The starting design was a 120-residue nanobody modelled against a YlbE-like protein from Bacillota, with all three CDR loops and part of its framework resting on a largely helical surface.

Target sequence: MDIMYQIVNNIEQRDYIRMYPLWYKELNRNPERYQEFVNEIETIKKQSQPTRLQKFEKQLNFAQFMLKMINNK

Starting nanobody: QVQLVESGGGVVQPGRSLRLSCAASGFVFSIYGMGWYRQAPGKQRELVAWIFPNPDDTNYADSVKGRFTISRDNSKNTMYLQMNSLKPEDTAVYYCATAVVRRGNAYAYWGQGTQVTVSS

The two are predicted to dock like this:
Amino acid sequence: MDIMYQIVNNIEQRDYIRMYPLWYKELNRNPERYQEFVNEIETIKKQSQPTRLQKFEKQLNFAQFMLKMINNK
Amino acid sequence: QVQLVESGGGVVQPGRSLRLSCAASGFVFSIYGMGWYRQAPGKQRELVAWIFPNPDDTNYADSVKGRFTISRDNSKNTMYLQMNSLKPEDTAVYYCATAVVRRGNAYAYWGQGTQVTVSS
């Protein structure tokens, strides 16, 4: 299908499908799911922001603090 | 495994330039935003610059606008910070960072840091 041509010519889509190769199988079986594939990439791009980094860093610091408290007991 | 490795730090005189690099692996670099943070002794870590997956989409702290330029090369999985007209107040450890999404959860990743010292 022509969608694989589009994927290999789009660096984002090419890099993504190389990391998650199950999408190769799924798009061969169900090409109409191409928009879902694109939407998954766009969702990641939206979530990868500096405000998200600060939020998750606080959660990771809390988990590390809790592990230290457990180990000190 | 996500790895971020900074390089290019050093000691320079005011008014000089440095270029920092951040080599990234273990995630789909081309679809994640990335940024530079810095932390001076006794201060909180602060965002310096952020670059989105579209390389033309960038944000800068007011203190560095016009002097620093963030860029990325998605074919090399590398982000850069060109620091021109360096000032003593730019002295800090500089960290590259990203938020990687896995199974709907985002996880923060930081490099080890590279020291930049601007000494007059």

Numbering runs sequentially along each chain, without an antibody scheme. In CDR1, Val28, Ser30 and Ile31 met the target around its Asp15 and Tyr16. Trp50 in CDR2 lay against target Gln49 and Pro50, CDR3 reached target Gln47, Leu53 and Phe56, and framework Arg45 formed a salt bridge with target Glu57.

All structures and mutation effects described here were inferred from computational predictions, not measured. Mutations always refer to the binder.

## Design 1: Ala99Ser

Ala99Ser left the binder likely on par with the starting design. Like alanine, serine at this CDR3 position touched target Leu53 and made a backbone hydrogen bond to target Ser48. The hydroxyl added nothing evident, and alanine stayed.

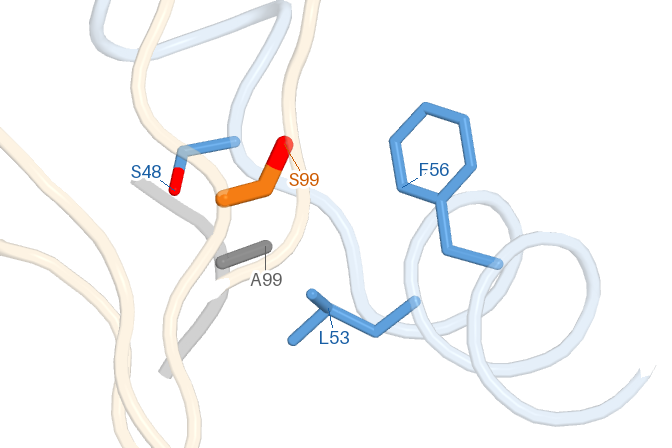
Ala99Ser, with the old side chain gray, the new one orange, and target Ser48, Leu53 and Phe56 blue. Here and below, any dashes link polar atoms that lie close in one sampled model; the text counts only contacts that most of the models share.

## Design 2: Ile31Glu

Following Ile31Glu, the binder was predicted to bind more weakly. Isoleucine had nestled among target Glu12, Tyr16, Ile41 and Ile44, whereas the variant could not be placed reliably. A carboxylate probably suited this mostly hydrophobic patch poorly, especially beside another glutamate.

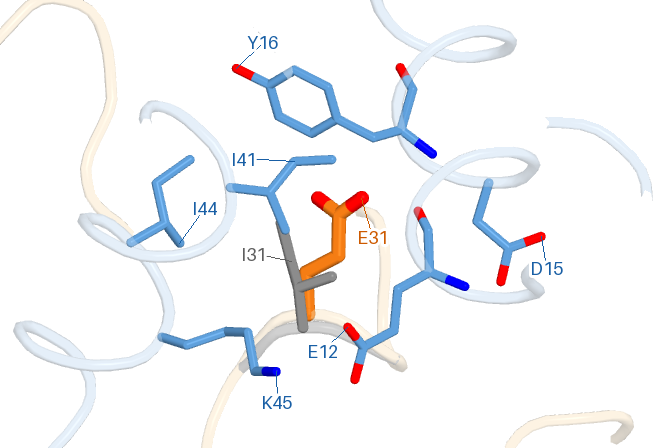
Ile31Glu laid onto the earlier pose, among target Glu12, Tyr16, Ile41 and Ile44.

## Design 3: Trp50Ser + Ala108Ser

Of the starting design and the Trp50Ser + Ala108Ser variant, the better predicted binder was the starting design. Trp50 had covered target Gln49 and Pro50, while Ala108 in CDR3 had met target Leu53 and Phe56. No dependable pose emerged. Lost nonpolar surface at either position could have been responsible.

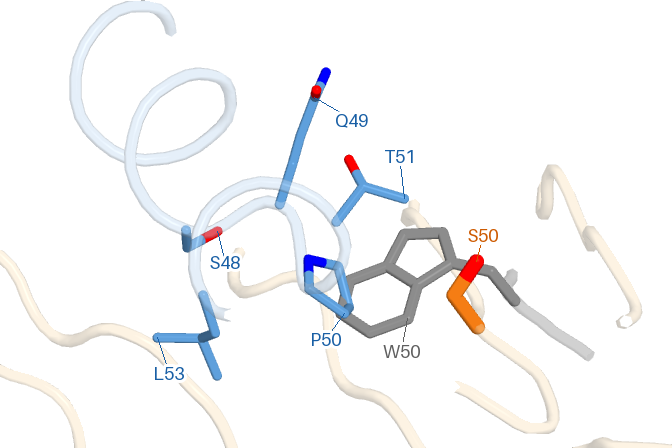
Trp50Ser beside target Gln49, Pro50 and Leu53.

## Design 4: Ile31Thr

For Ile31Thr, computed binding was weaker than that of the starting design, and the pose was uncertain. Threonine keeps isoleucine's branching but is smaller and more polar, suggesting that target Tyr16, Ile41 and Ile44 preferred a hydrocarbon partner.

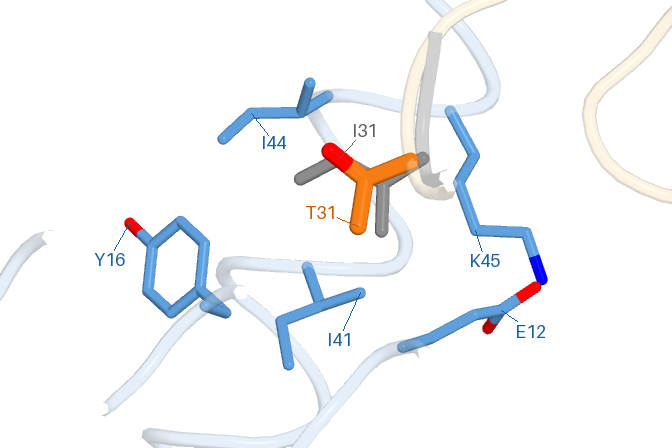
Ile31Thr laid onto the earlier pose, near target Tyr16, Ile41 and Ile44.

## Design 5: Tyr32Thr + Phe52Tyr

The predicted affinity of Tyr32Thr + Phe52Tyr was far higher than that of the starting design. In CDR1, threonine gave up tyrosine's packing against target Ile44 and only grazed target Ser48. In CDR2, Phe52 had scarcely reached target Gln49, whereas Tyr52 rested on target Pro50. Binder Val101 also gained target Ser48, while binder Ala99 lost target Leu53.

Aromatic rings often pack well against proline, but neither mutation could be credited alone. Both were carried forward in the best design so far.

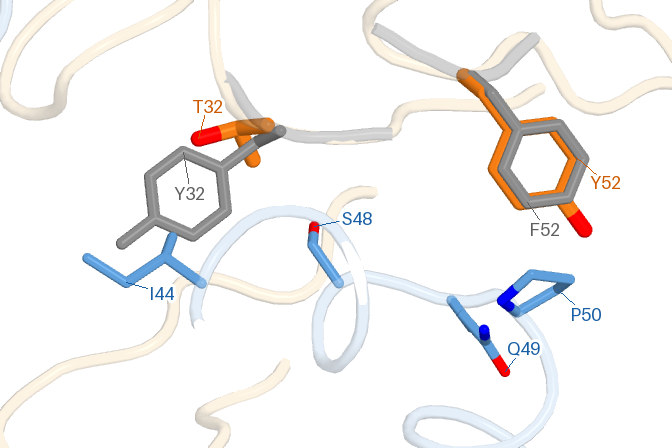
Tyr32Thr + Phe52Tyr with target Ile44, Ser48, Gln49 and Pro50.

## Design 6: Val28Asp

After Val28Asp, the binder likely bound far more loosely than the best design so far. Valine had sat against target Asp15, Tyr16 and Met19, and the variant had no trustworthy pose. Aspartate plausibly sacrificed hydrophobic packing while repelling target Asp15.

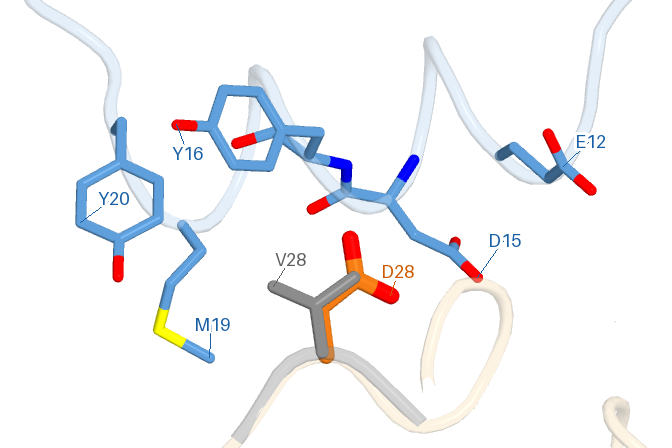
Val28Asp laid onto the earlier pose, facing target Asp15, Tyr16 and Met19.

## Design 7: Ala99Leu

Ala99Leu likely made a poorer binder than the best design so far. Leucine kept the backbone hydrogen bond to target Ser48, but its packing moved from that residue to target Arg52 and Leu53. Binder Ala106 lost its own contact with that arginine, so the extra bulk may have crowded CDR3.

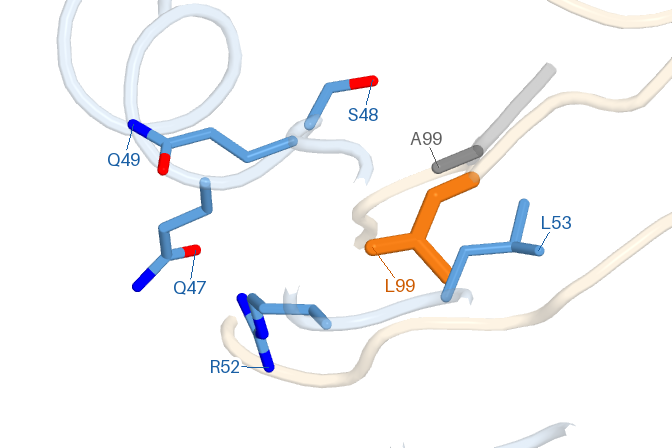
Ala99Leu near target Ser48, Arg52 and Leu53.

## Design 8: Val28Ile + Trp50Tyr

Following Val28Ile + Trp50Tyr, modelled binding was much weaker. Ile28 kept valine's partners and added target Tyr20. Tyr50 stayed on target Pro50 and hydrogen-bonded to the backbone of target Ser48, but lost target Gln49 and Leu53. The pose shifted, and binder Tyr37, Ala99 and Ala106 each lost an interaction. That rearrangement, which either mutation might have caused, may have outweighed the new contacts.

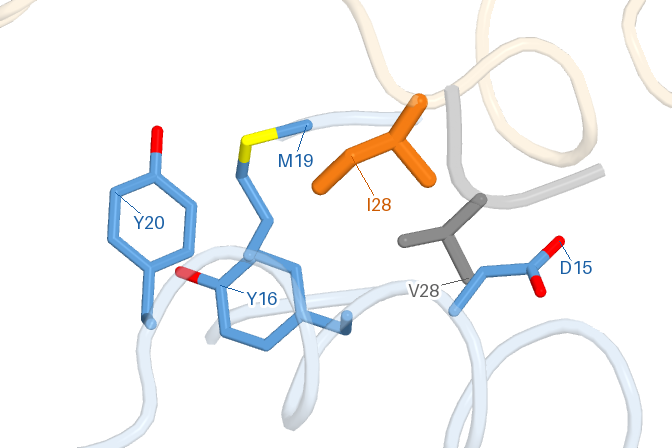
Val28Ile against target Asp15, Tyr16, Met19 and Tyr20.

## Design 9: Trp50Ser

Between the best design so far and the Trp50Ser variant, the prediction favored the former by a wide margin. Without the indole spanning target Gln49, Pro50 and Leu53, no convincing pose remained. This single mutation isolated position 50, where serine was presumably too small and polar to replace a ring.

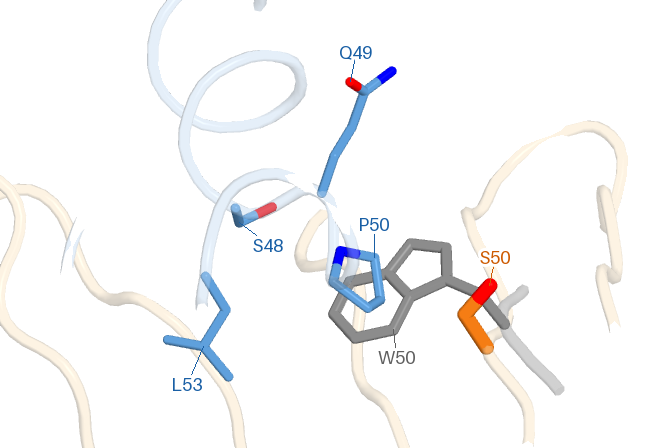
Trp50Ser with target Ser48, Gln49, Pro50 and Leu53.

## Design 10: Gly104Leu + Ala106Tyr

For Gly104Leu + Ala106Tyr, both in CDR3, expected binding was weaker than that of the best design so far. Gly104 had brushed target Gln47, but leucine found no lasting partner. Tyr106 kept target Arg52 and added target Phe56, while binder Val101 lost target Ser48. The larger side chains may have disturbed the loop's shape.

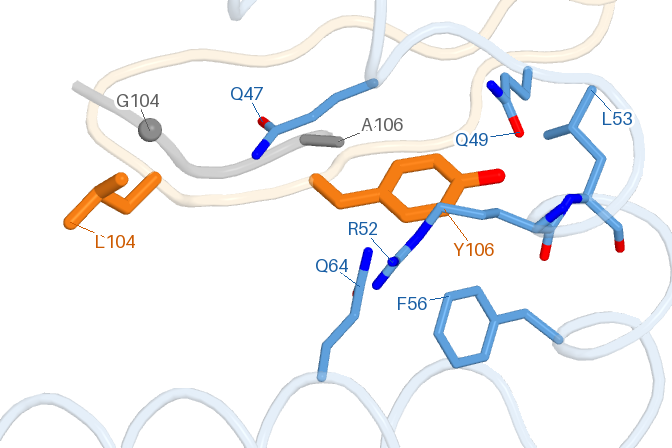
Gly104Leu + Ala106Tyr near target Gln47, Arg52 and Phe56.

## Design 11: Phe27Met + Trp50Lys

The computed affinity of Phe27Met + Trp50Lys was far below that of the best design so far, and its placement was unreliable. Phe27 in CDR1 had only skimmed target Met19. Replacing the ring over target Pro50 and Leu53 with a flexible, charged chain seemed the likelier cause, though the mutations were not separated.

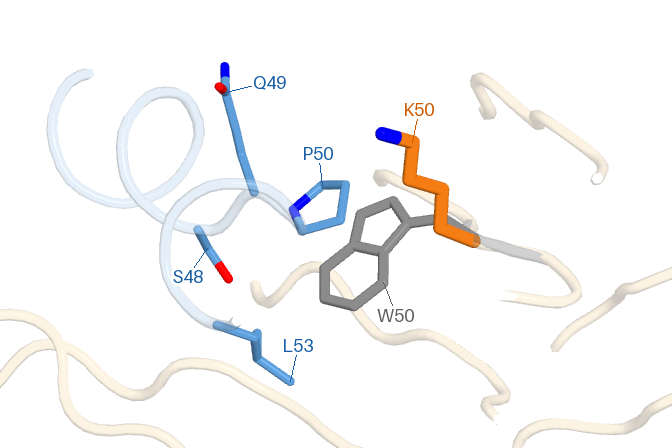
Trp50Lys laid onto the earlier pose, beside target Gln49, Pro50 and Leu53.

## Design 12: Trp50Tyr + Tyr107Phe

After Trp50Tyr + Tyr107Phe, the binder likely bound as before, and neither mutation was kept. Tyr50 preserved tryptophan's contacts with target Gln49, Pro50 and Leu53, while position 107 in CDR3 lost a faint touch on target Phe56. The framework gained contacts with target Glu57 and Asn61 as others with target Ser48 and Leu53 disappeared. Unlike in Design 8, tyrosine apparently stood in for tryptophan here.

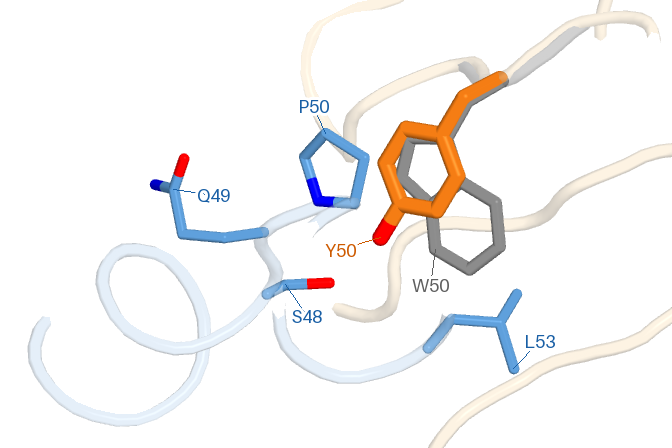
Trp50Tyr near target Gln49, Pro50 and Leu53, with the old binder laid onto the new pose.

## Design 13: Gly35Asn

Gly35Asn likely made a far better binder than the best design so far. Glycine at this CDR1 position had made no consistent contact. Asparagine lay against target Pro50 and hydrogen-bonded both to its backbone and to target Gln54. Binder Arg45 regained its salt bridge with target Glu57, and binder Leu47 met target Gln54, although some packing elsewhere was lost.

An amide can both donate and accept hydrogen bonds, which probably suited these polar partners. Asn35 was carried forward with Thr32 and Tyr52.

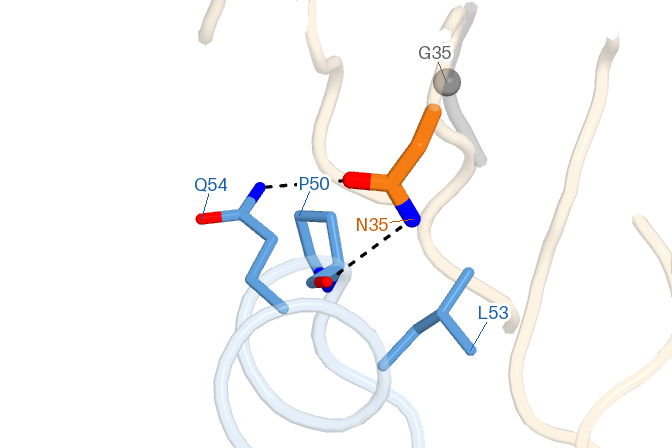
Gly35Asn with target Pro50, Leu53 and Gln54, the old binder laid onto the new pose.

## Design 14: Ile31Tyr

Following Ile31Tyr, the binder was predicted to bind far more weakly. Isoleucine had fitted among target Glu12, Tyr16, Ile41, Ile44 and Lys45, but the variant settled into no clear pose. The ring was probably too large for that space.

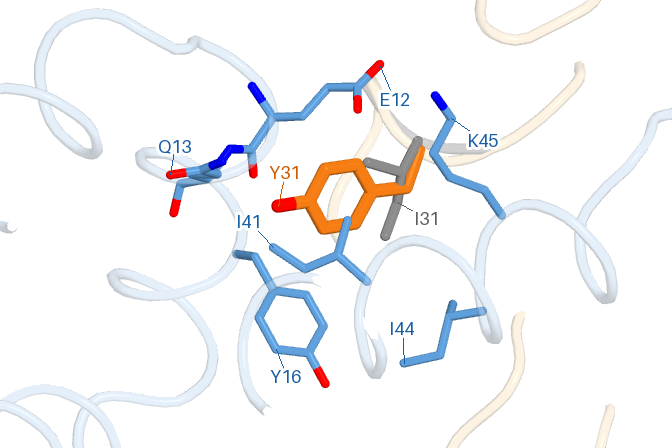
Ile31Tyr laid onto the earlier pose, among target Tyr16, Ile41, Ile44 and Lys45.

## Design 15: Phe27Trp + Tyr52His

Of the best design so far and Phe27Trp + Tyr52His, the former was the better predicted binder. Trp27, like phenylalanine, hardly reached target Met19. His52 lost tyrosine's packing against target Gln49 and Pro50, a plausible explanation, although Trp27 may also have contributed.

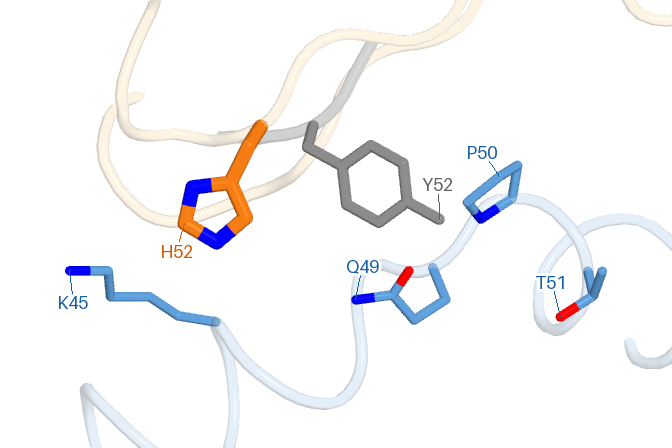
Tyr52His near target Gln49 and Pro50.

## Design 16: Pro53Gly

For Pro53Gly, modelled binding was much weaker than that of the best design so far. Glycine lost proline's contact with target Lys45, and binder Asn35 and Trp50 let go of target Pro50 and Gln54, respectively. Proline's rigidity may have held CDR2 and its neighbors in position.

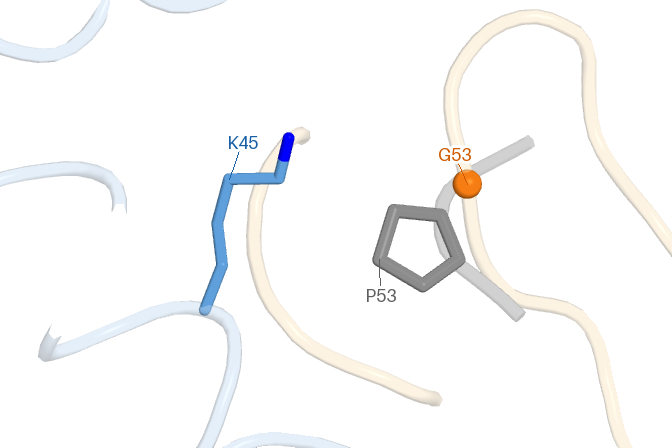
Pro53Gly beside target Lys45.

## Design 17: Gly26Phe + Phe27Trp

The expected affinity of Gly26Phe + Phe27Trp was far lower than that of the best design so far. In CDR1, Phe26 lost glycine's slight contact with target Met19, while Trp27 settled onto that methionine. Target Phe56 exchanged binder Ala108 for Ala106. These modest changes did not explain so large a drop.

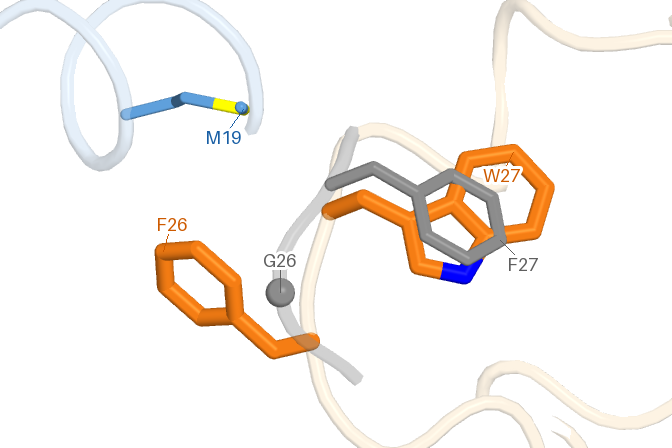
Gly26Phe + Phe27Trp beside target Met19.

## Design 18: Ser30Val + Ile31Val

After Ser30Val + Ile31Val, the binder likely bound about as well as before, and the pair was not kept. Val30 traded serine's hydrogen bond to target Asp15 for packing against target Ile11, Glu12 and Asp15. Val31 retained target Glu12 and Lys45 but lost target Tyr16, Ile41 and Ile44. Gains and losses may have cancelled.

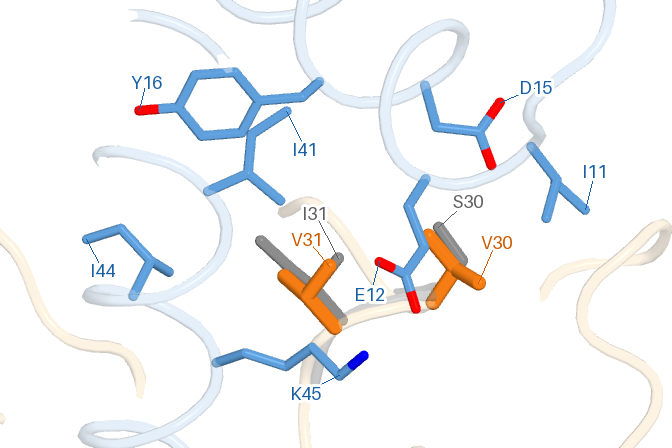
Ser30Val + Ile31Val with target Ile11, Glu12, Asp15, Tyr16 and Lys45.

## The final design

The best design overall was Design 13, carrying Tyr32Thr + Gly35Asn + Phe52Tyr. It had a confidently modelled interface and was predicted to bind far better than the starting design.

Final nanobody: QVQLVESGGGVVQPGRSLRLSCAASGFVFSITGMNWYRQAPGKQRELVAWIYPNPDDTNYADSVKGRFTISRDNSKNTMYLQMNSLKPEDTAVYYCATAVVRRGNAYAYWGQGTQVTVSS

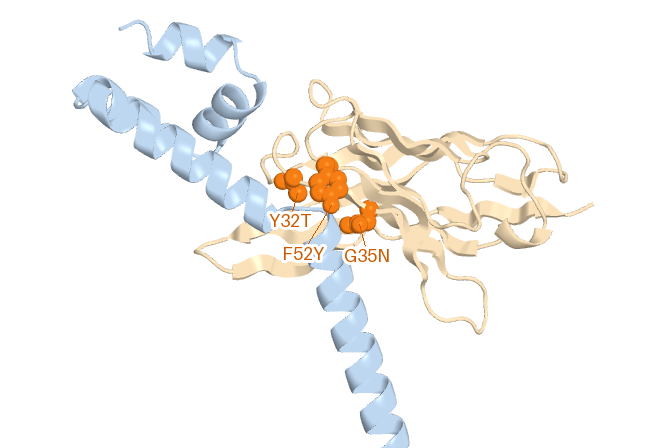
The final complex, with the target pale blue, the binder pale orange, and its changed side chains Thr32, Asn35 and Tyr52 as orange spheres.

## What this target wants

The predictions favor a binder that surrounds target Pro50 with an amide and aromatic rings: asparagine at 35, also bonding to target Gln54, tryptophan at 50, and tyrosine at 52, which arrived together with Thr32. Tyrosine at 50 held up in only one of two pairings. Binder Pro53 is preferred against target Lys45.

In CDR1, they favor compact hydrophobic side chains, with Val28 against target Tyr16 and Met19, and Ile31 among target Tyr16, Ile41 and Ile44. In CDR3, position 99 does best when small, as alanine or serine.

They disfavor acidic residues at binder positions 28 and 31, threonine or tyrosine at 31, loss of the ring at 50, and glycine at 53. Added bulk at 26 and 27, or at 104 and 106, also fared poorly, though it was tested only in paired mutations.